# Fitting a helical minibinder to a bacterial nucleotidyltransferase

A lone proline stood at one end of the binding site on this bacterial nucleotidyltransferase. From it ran a strip of mostly nonpolar helical surface, bordered by polar and charged side chains. A 70-residue minibinder lay against the site with its second and third helices.

Target sequence: MALEKERLQKKYKKAIDALATLQEALVDLNESQTLAQCAQRDPERLYKTFRDSLVQRFEYTFDTTWKYLGEYLPAQGRILEIKTPKAIFRECLKAKLLSEKEVIQAIKMVDHRNLTAHGYDELLVEEISGSIPVYAVLLGALLLRAKITE

Starting binder sequence: QSKREERKEFLEKAKKNAEYLAKKGNKSAEIIFKIFLSALESAKDDEQFSSAMDFAKDLLIEVMEAAKKQ

Structure prediction before any mutation:
Amino acid sequence: MALEKERLQKKYKKAIDALATLQEALVDLNESQTLAQCAQRDPERLYKTFRDSLVQRFEYTFDTTWKYLGEYLPAQGRILEIKTPKAIFRECLKAKLLSEKEVIQAIKMVDHRNLTAHGYDELLVEEISGSIPVYAVLLGALLLRAKITE
Amino acid sequence: QSKREERKEFLEKAKKNAEYLAKKGNKSAEIIFKIFLSALESAKDDEQFSSAMDFAKDLLIEVMEAAKKQ
């Protein structure tokens, strides 16, 4: 019991730390044009570099968050037939960790995450990166609501 | 415009809340609150800001209430 709680706490911290890097990447992307001008760098190239970083931080935060929830929900007494991101987010709806509006966005987030695993072109990466602010809020809400009681 | 002034006032108040969370030492609440702020700040127009606000506003309140109970 104590070792299982410590393992769960480590996974929670990993997800929170990932979310912090995602937050930093959002700030960096928002400041990319100003930074490029100050450093006399190509603004389009710097934007794309920060956009790629943002996508990677999103992937990592997404992965650490749903894997944490996959341990958290059973610890709360819930039964998971399968441990896939969509199944976990649907269980979060039943557990009232997500609203119906939020779970619709969570499913879209899973579809976007899956697309990043298969490679993507310029139009797709711009679409995904444009949605990441909403996804970051969703991941933050999940971690807030699924915080381990001390 | 009035909406722009409301957005600016909300963001300024939210910055003060983030400073409060940092002083309380609740690191996870601080990070979560900052992610919500970053999402609002990334909005390119009033439509994106309104969408982000509708999604995040109750969550920002939820974070502040949770942090105060610690």
């Amino acid at each position: 019991m104590a070792l299982e709680k410590e393992r769960l706490q480590k996974k929670y911290k990993k997800a929170i730390d990932a979310l912090a890097t995602l937050q930093e990447a959002l700030v960096d992307l928002n400041e990319s044009q100003t930074l490029a001008q100050c450093a006399q760098r190509d603004p389009e190239r710097l934007y794309k570099t920060f956009r790629d970083s943002l996508v990677q931080r999103f992937e990592y935060t997404f992965d650490t968050t749903w894997k944490y929830l996959g341990e958290y929900l059973p610890a709360q007494g819930r039964i998971l037939e399968i441990k896939t991101p969509k199944a976990i987010f649907r269980e979060c709806l039943k557990a009232k960790l997500l609203s119906e509006k939020e779970v619709i966005q969570a499913i879209k987030m899973v579809d976007h995450r899956n697309l990043t695993a298969h490679g993507y072109d310029e139009l797709l990466v711009e679409e995904i990166s444009g949605s990441i602010p909403v996804y970051a809020v969703l991941l933050g809400a999940l971690l807030l609501r699924a915080k381990i009681t001390e | 415009q009035s909406k722009r002034e409301e957005r600016k006032e909300f963001l300024e108040k939210a910055k003060k809340n983030a400073e409060y969370l940092a002083k309380k030492g609740n690191k996870s609440a601080e990070i979560i609150f900052k992610i919500f702020l970053s999402a609002l700040e990334s909005a390119k127009d009033d439509e994106q800001f309104s969408s982000a606000m509708d999604f995040a506003k109750d969550l920002l309140i939820e974070v502040m209430e949770a942090a105060k109970k610690q």

Every structure and every verdict on binding here came from computation, not experiment. Each mutant was built from, and compared with, the incumbent, meaning the best design up to that point. Substitutions always refer to the binder.

## Helix 2 and the surface around target Leu19

Ser28Asp/Ile31Leu/Ile35Val outperformed the starting design in silico. Asp28 kept the serine's contact with target Ile16 and added a salt bridge to target Lys147. Leu31 extended its position's reach from target Leu19 and Ala20 to Ile16 and Gln23, while the smaller Val35 still met Leu19, Gln23 and Ala136. Charge pairing and broader packing were both plausible contributors, and this mutant became the incumbent.

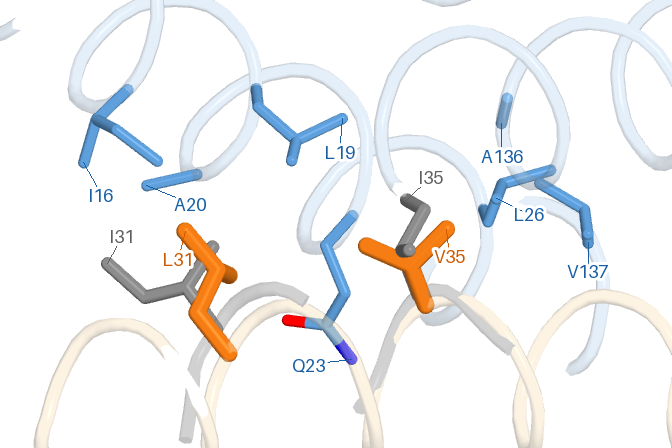
Ile35Val and Ile31Leu near target Ile16, Leu19, Ala20, Gln23 and Ala136, with old side chains in gray, new ones in orange and target residues in blue. In every panel, a dashed line is a polar contact in that particular model; the text goes by what most predictions agree on, which may be fewer bonds.

Asp28Asn/Ile32Thr/Glu62Tyr scored below the incumbent. Neutral Asn28 had no lasting contact, and Thr32 gave up the isoleucine's hold on target Gly140 and Leu144, only brushing Gln23. Tyr62 still touched target Leu144 but could not replace the glutamate's salt bridge to Arg145. The binder shifted on the target, perhaps because several anchors had gone at once.

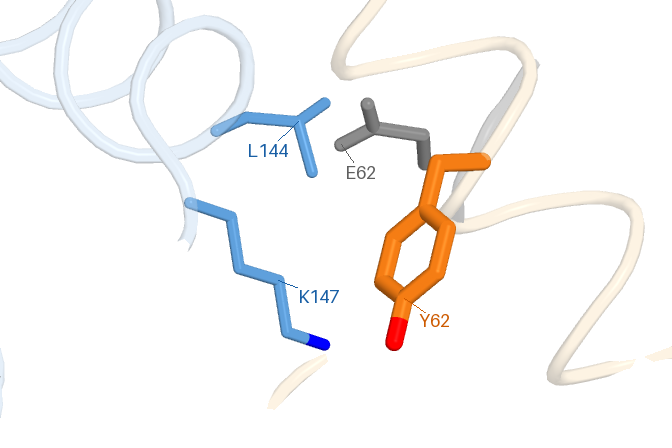
Glu62Tyr near target Leu144 and Lys147, with the old binder laid onto the new pose.

Leu31Gln/Ser42Gln/Phe55Asn brought a large predicted loss. Of the leucine's partners, Gln31 retained only target Ala20, and Asn55 merely grazed the region around target Glu102 and Val134 where the phenylalanine had rested. Gln42 left target Pro133 for Leu26 and Asn30, hydrogen-bonding to the Leu26 backbone. That bond probably could not repay the replacement of hydrophobic side chains with polar amides.

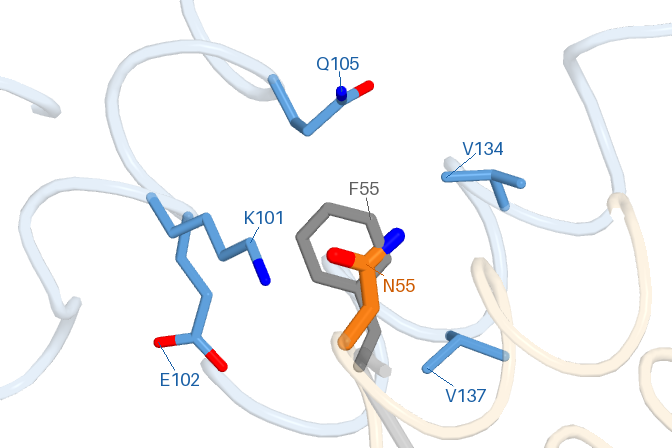
Phe55Asn beside target Glu102, Gln105, Val134 and Val137.

## The face from target Val137 to Arg145

Ile32Tyr came out level with the incumbent in the prediction. The ring kept the isoleucine's contacts with target Gly140 and Leu144 and added Val137 and Ala141. Glycine and alanine leave room on a helix surface, which may explain why the bulk was tolerated, but the wider contact earned nothing and Ile32 stayed.

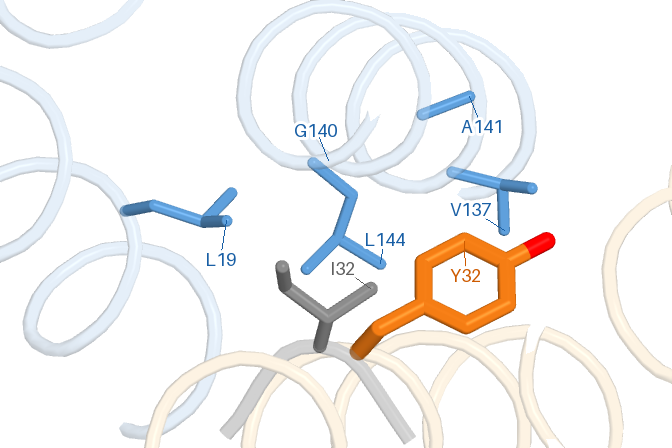
Ile32Tyr against target Val137, Gly140, Ala141 and Leu144.

Leu59Asp also made no appreciable predicted difference. The leucine had rested on target Ala141, whereas the aspartate met Leu144 and formed a salt bridge with Arg145. Binder Glu62 lost its own bridge to that arginine, so one acid seemed simply to have taken over from another.

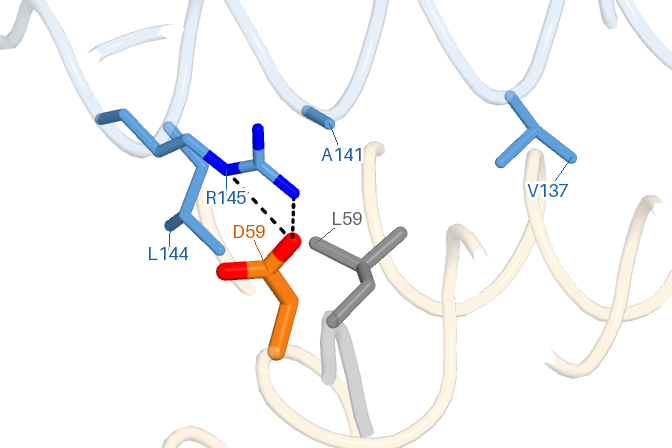
Leu59Asp near target Ala141, Leu144 and Arg145.

Ala43Ile/Leu59Phe/Val63Ile scored about the same as the incumbent. Position 43, in a loop, stayed clear of the target, and Ile63 skimmed target Leu144 as lightly as the valine had. Phe59 added target Val137 to the Ala141 contact, but binder Phe55 lost Glu102 and Val134, possibly cancelling any benefit.

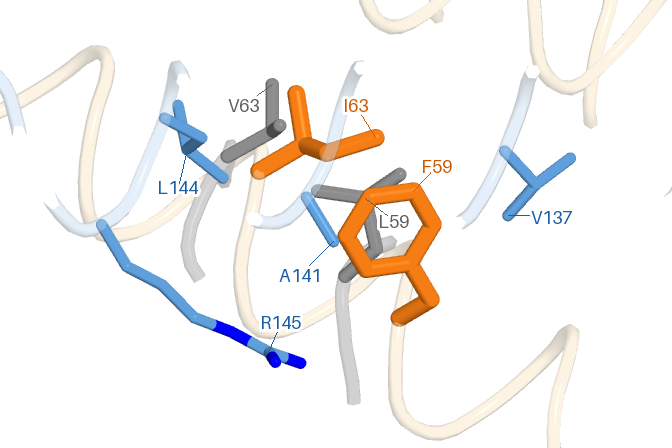
Leu59Phe and Val63Ile near target Val137, Ala141 and Leu144.

Glu41Tyr/Phe55Leu/Glu62Ala was a poorer predicted binder. Position 41 only grazed target Asn30 in either form, and Leu55 kept target Glu102 and Val134 while exchanging Gln105 for Leu138. Ala62 was too short to reach target Leu144 or Arg145, and nothing replaced its salt bridge. This was the likeliest cause, although the smaller side chain at 55 may have contributed.

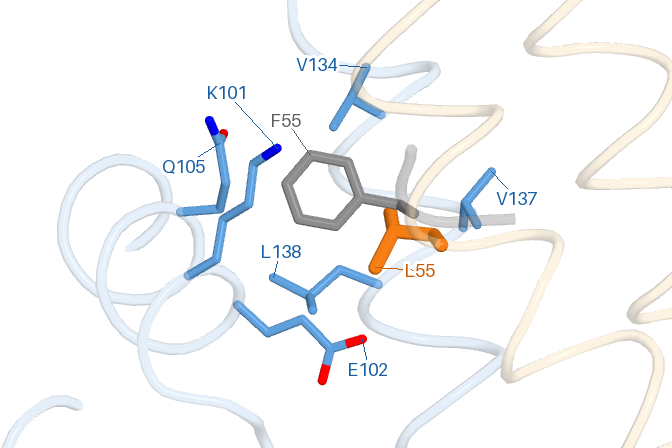
Phe55Leu among target Glu102, Gln105, Val134 and Leu138.

## Around target Gln23 and Asn30

Lys34His/Asp58Tyr tied with the incumbent in silico. Histidine leaned on target Gln23 as the lysine had, and position 58 held no lasting contact before or after. The lysine's positive charge was apparently dispensable beside this neutral partner.

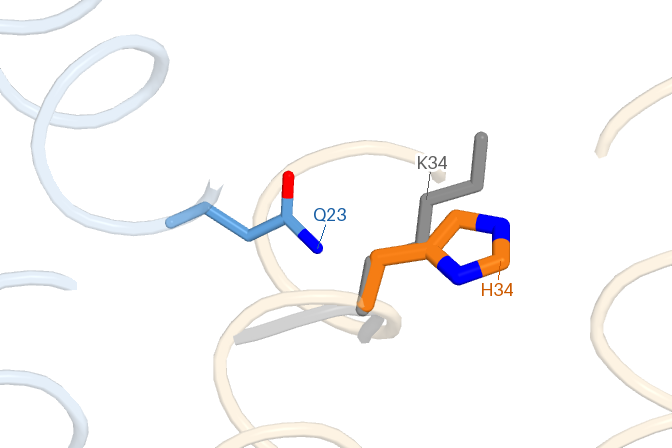
Lys34His beside target Gln23.

Val35Arg/Ala56Glu/Asp58Phe fell far behind in the prediction, and the binder could no longer be placed reliably on the target. Val35 had nestled among target Leu19, Gln23 and Ala136, Ala56 had just reached Val137, and Asp58 had been out of contact. Burying a long, charged arginine in the valine's place was the obvious suspect, with Glu56 another, but no new contacts could be trusted to settle the question.

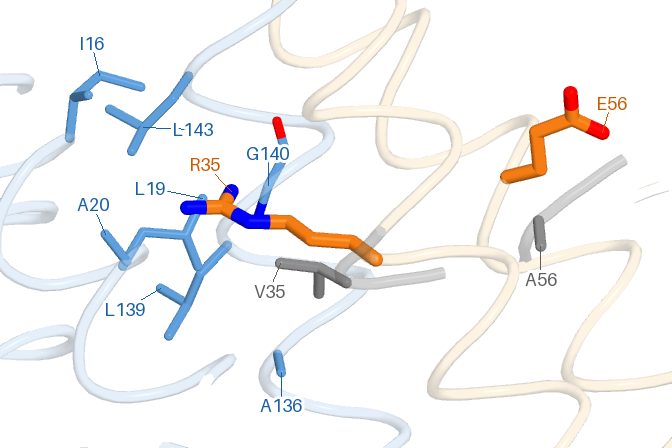
Val35Arg and Ala56Glu near target Leu19, Ala136 and Gly140, with the mutant laid onto the earlier design's pose.

Ser42Glu/Leu59Phe underperformed in silico. Glu42 kept the serine's contact with target Pro133 and added a hydrogen bond to the backbone of Asn30, while binder Ser38 lost its backbone bond to that same residue. Phe59, like the leucine, met only target Ala141. Since Phe59 had already appeared in a neutral mutant, suspicion fell more on the glutamate, without proof.

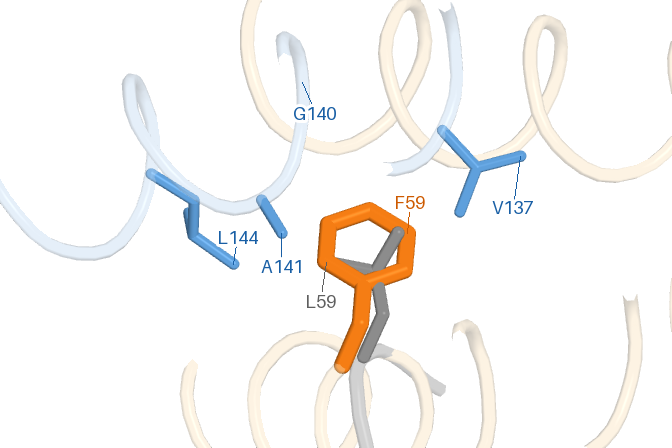
Leu59Phe near target Val137, Gly140, Ala141 and Leu144.

Lys34Leu left the prediction essentially unchanged. Leucine lay against target Gln23 just as lysine and histidine had, suggesting that this contact depended little on side-chain chemistry. The incumbent kept its lysine.

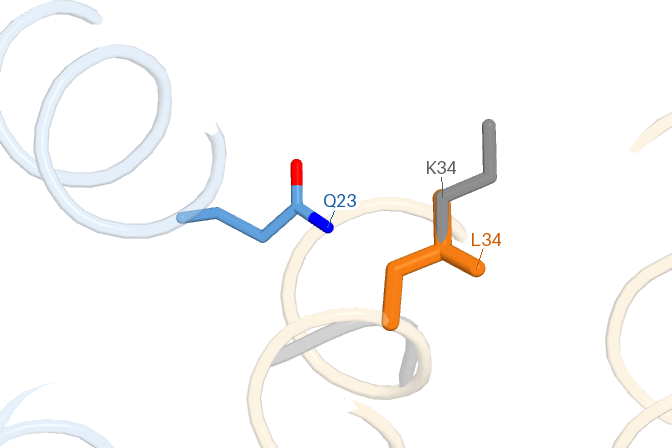
Lys34Leu next to target Gln23.

## Helix 2 between target Pro133 and Ile16

Leu37Ile/Ala39Tyr came out ahead in the prediction and became the incumbent. Position 37 did not engage the target with either residue. Ala39 had reached only target Pro133, but the tyrosine spread across Pro133, Val134 and Val137. Aromatic rings sit well against proline and valine, so Tyr39 was the probable source of the gain, though it was not tested alone.

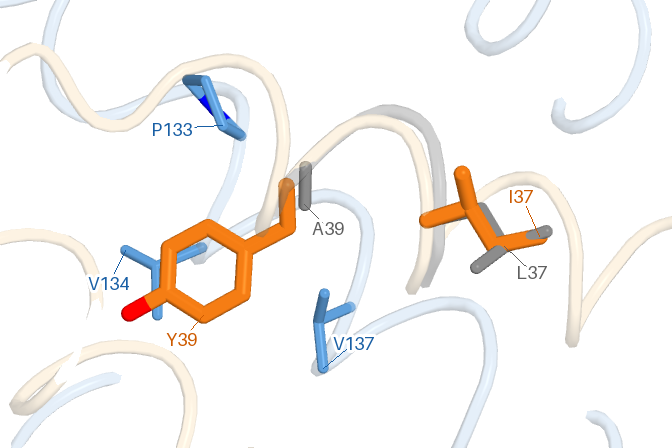
Ala39Tyr and Leu37Ile, with target Pro133, Val134 and Val137.

Leu31Thr scored on a par with the new incumbent. Threonine kept target Leu19 and Ala20 but let go of Ile16 and Gln23, and binder Asp28 lost a hydrogen bond to target Tyr12. A compact side chain, even a partly polar one, seemed sufficient here if it covered Leu19 and Ala20, which the earlier glutamine had not fully done.

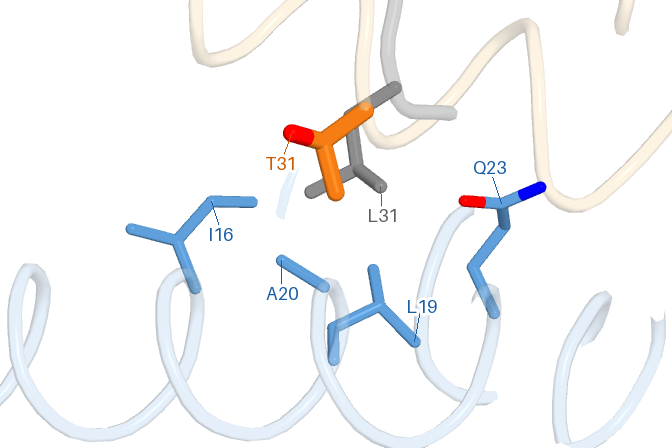
Leu31Thr facing target Ile16, Leu19, Ala20 and Gln23.

Phe36Leu produced a predicted gain and was carried forward. Both side chains touched target Val137. Elsewhere, binder Asp28 settled against target Tyr12 and binder Val63 lost Leu144. These small changes offered no clear explanation, though a slimmer residue may have fitted more easily one turn from Tyr39.

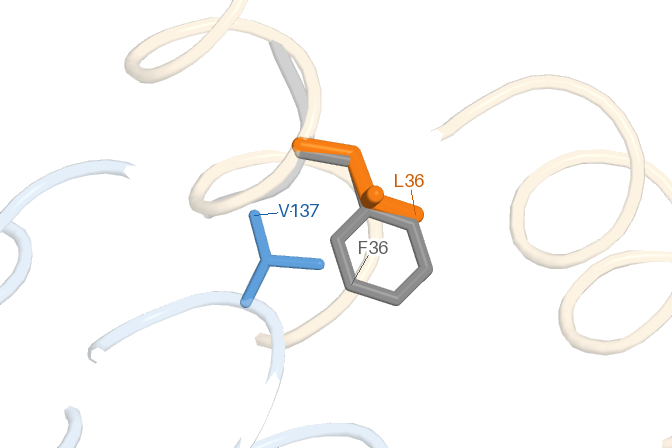
Phe36Leu against target Val137.

## Helix 3 by target Glu102, helix 2 by Gln23

Lys3Leu/Leu31Val/Leu59Tyr was a better predicted binder and took over as incumbent. Position 3, in the first helix, remained away from the target, and Val31 drew back to target Leu19 and Ala20, as threonine had. Where Leu59 had made only glancing contacts, Tyr59 lay against target Glu102, Val137 and Ala141 and hydrogen-bonded to Glu102. Binder Gln70 also gained a hydrogen bond to target Lys147, and Val63 recovered Leu144. Tyrosine's pairing of a ring with a hydroxyl, which phenylalanine lacks, was the most persuasive explanation, although it was not isolated.

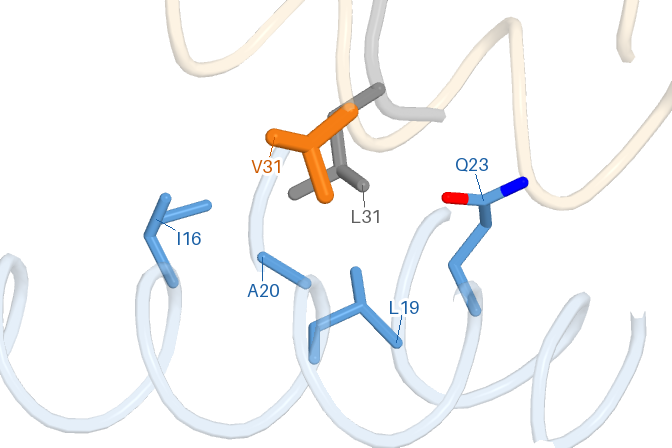
Leu31Val near target Ile16, Leu19, Ala20 and Gln23.

Val31Leu/Ser38Ala neither gained nor lost in silico. Leucine recovered target Ile16 and Gln23. Ala38 gave up the serine's hydrogen bond to Gln23 but kept the contact with target Leu26 and the backbone bond to Asn30. Unless the two effects cancelled, valine and leucine were interchangeable at 31.

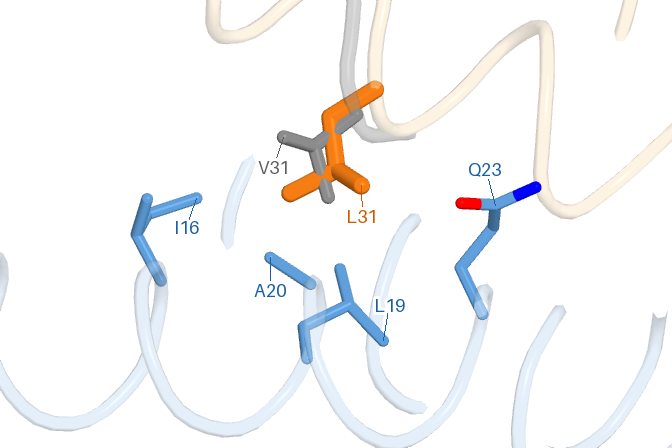
Val31Leu opposite target Ile16, Leu19, Ala20 and Gln23.

Ser38Ala/Phe55Tyr/Glu62Lys scored far below the incumbent. Lys62 put a positive charge beside target Arg145, turning a salt bridge into a likely repulsion, and lost Leu144. Tyr55 kept target Val137, left Val134 and hydrogen-bonded to Glu102, while binder Tyr59 lost its hold on that glutamate. Ala38 retained only target Leu26. Because the alanine had just been tolerated, the charge reversal and competition between the tyrosines were likelier causes.

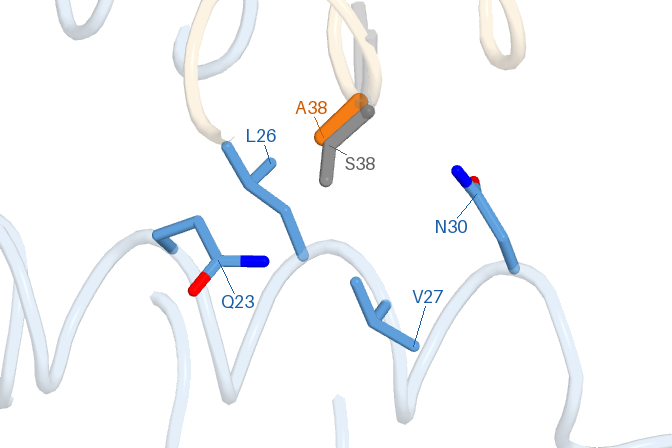
Ser38Ala near target Gln23, Leu26, Val27 and Asn30.

Tyr59Ile/Val63Leu resulted in a predicted loss. Isoleucine reached only target Ala141, surrendering Val137 and the hydrogen bond to Glu102, while Leu63 met target Leu144 as the valine had. Binder Ser38 also lost its bonds to target Gln23 and Asn30. The result supported a role for Tyr59, although Leu63 could not be cleared.

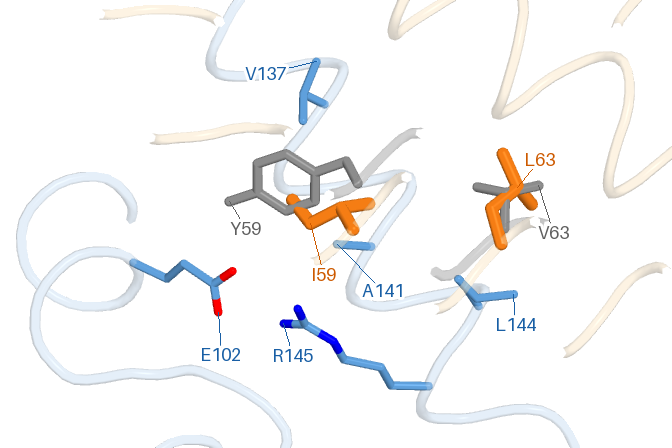
Tyr59Ile and Val63Leu near target Glu102, Val137, Ala141 and Leu144.

Ser38Ala on its own matched the incumbent in the prediction, so the serine stayed. The hydrogen bond to target Gln23 disappeared while the Leu26 contact and the backbone bond to Asn30 survived. The hydroxyl therefore appeared to contribute little, and its removal alone could not account for the large loss seen with Tyr55 and Lys62.

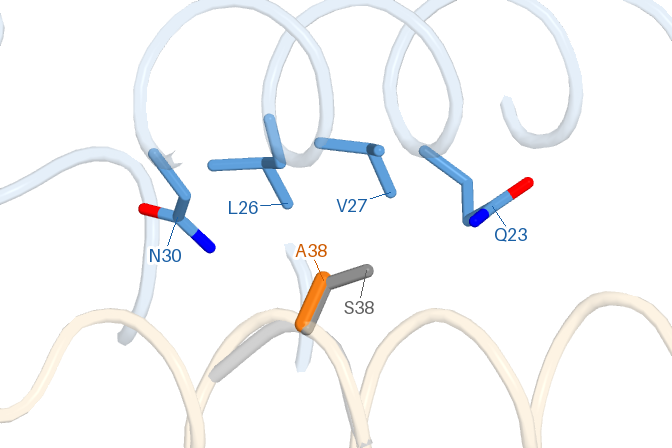
Ser38Ala as a single substitution, with target Gln23, Leu26, Val27 and Asn30.

## What the target asked of a binder

The best design overall carried Lys3Leu/Ser28Asp/Ile31Val/Ile35Val/Phe36Leu/Leu37Ile/Ala39Tyr/Leu59Tyr. It was a far better predicted binder than the starting design, and its interface was modelled with confidence.

Final binder sequence: QSLREERKEFLEKAKKNAEYLAKKGNKDAEVIFKVLISYLESAKDDEQFSSAMDFAKDYLIEVMEAAKKQ

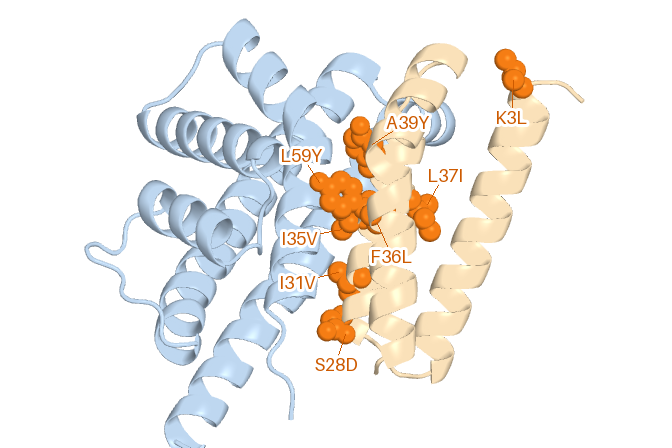
The whole final complex, with the target in pale blue, the binder in pale orange and side chains that differ from the start as orange spheres.

The predictions favored a hydrophobic center on the binder's second helix: valine or leucine at 31 over target Leu19 and Ala20, isoleucine or tyrosine at 32 over Gly140 and Leu144, and a compact nonpolar residue at 35 by Leu19 and Ala136. Leucine was preferred to phenylalanine at 36. Around target Val137 they favored aromatic rings, with Tyr39 covering Pro133 and Val134, Phe55 alongside, and Tyr59 offering its hydroxyl to Glu102. At the rim they favored acids, Asp28 for target Lys147 and Glu62 for Arg145. Positions 34 and 38 tolerated the alternatives examined.

The features to avoid came from mutants with several substitutions, so each remained an inference. The predictions disfavored a positive charge at 62, leaving target Arg145 without an acidic partner, charged bulk at 35 or 56, polar amides at 31 and 55, long polar side chains at 42, and a second tyrosine competing for target Glu102.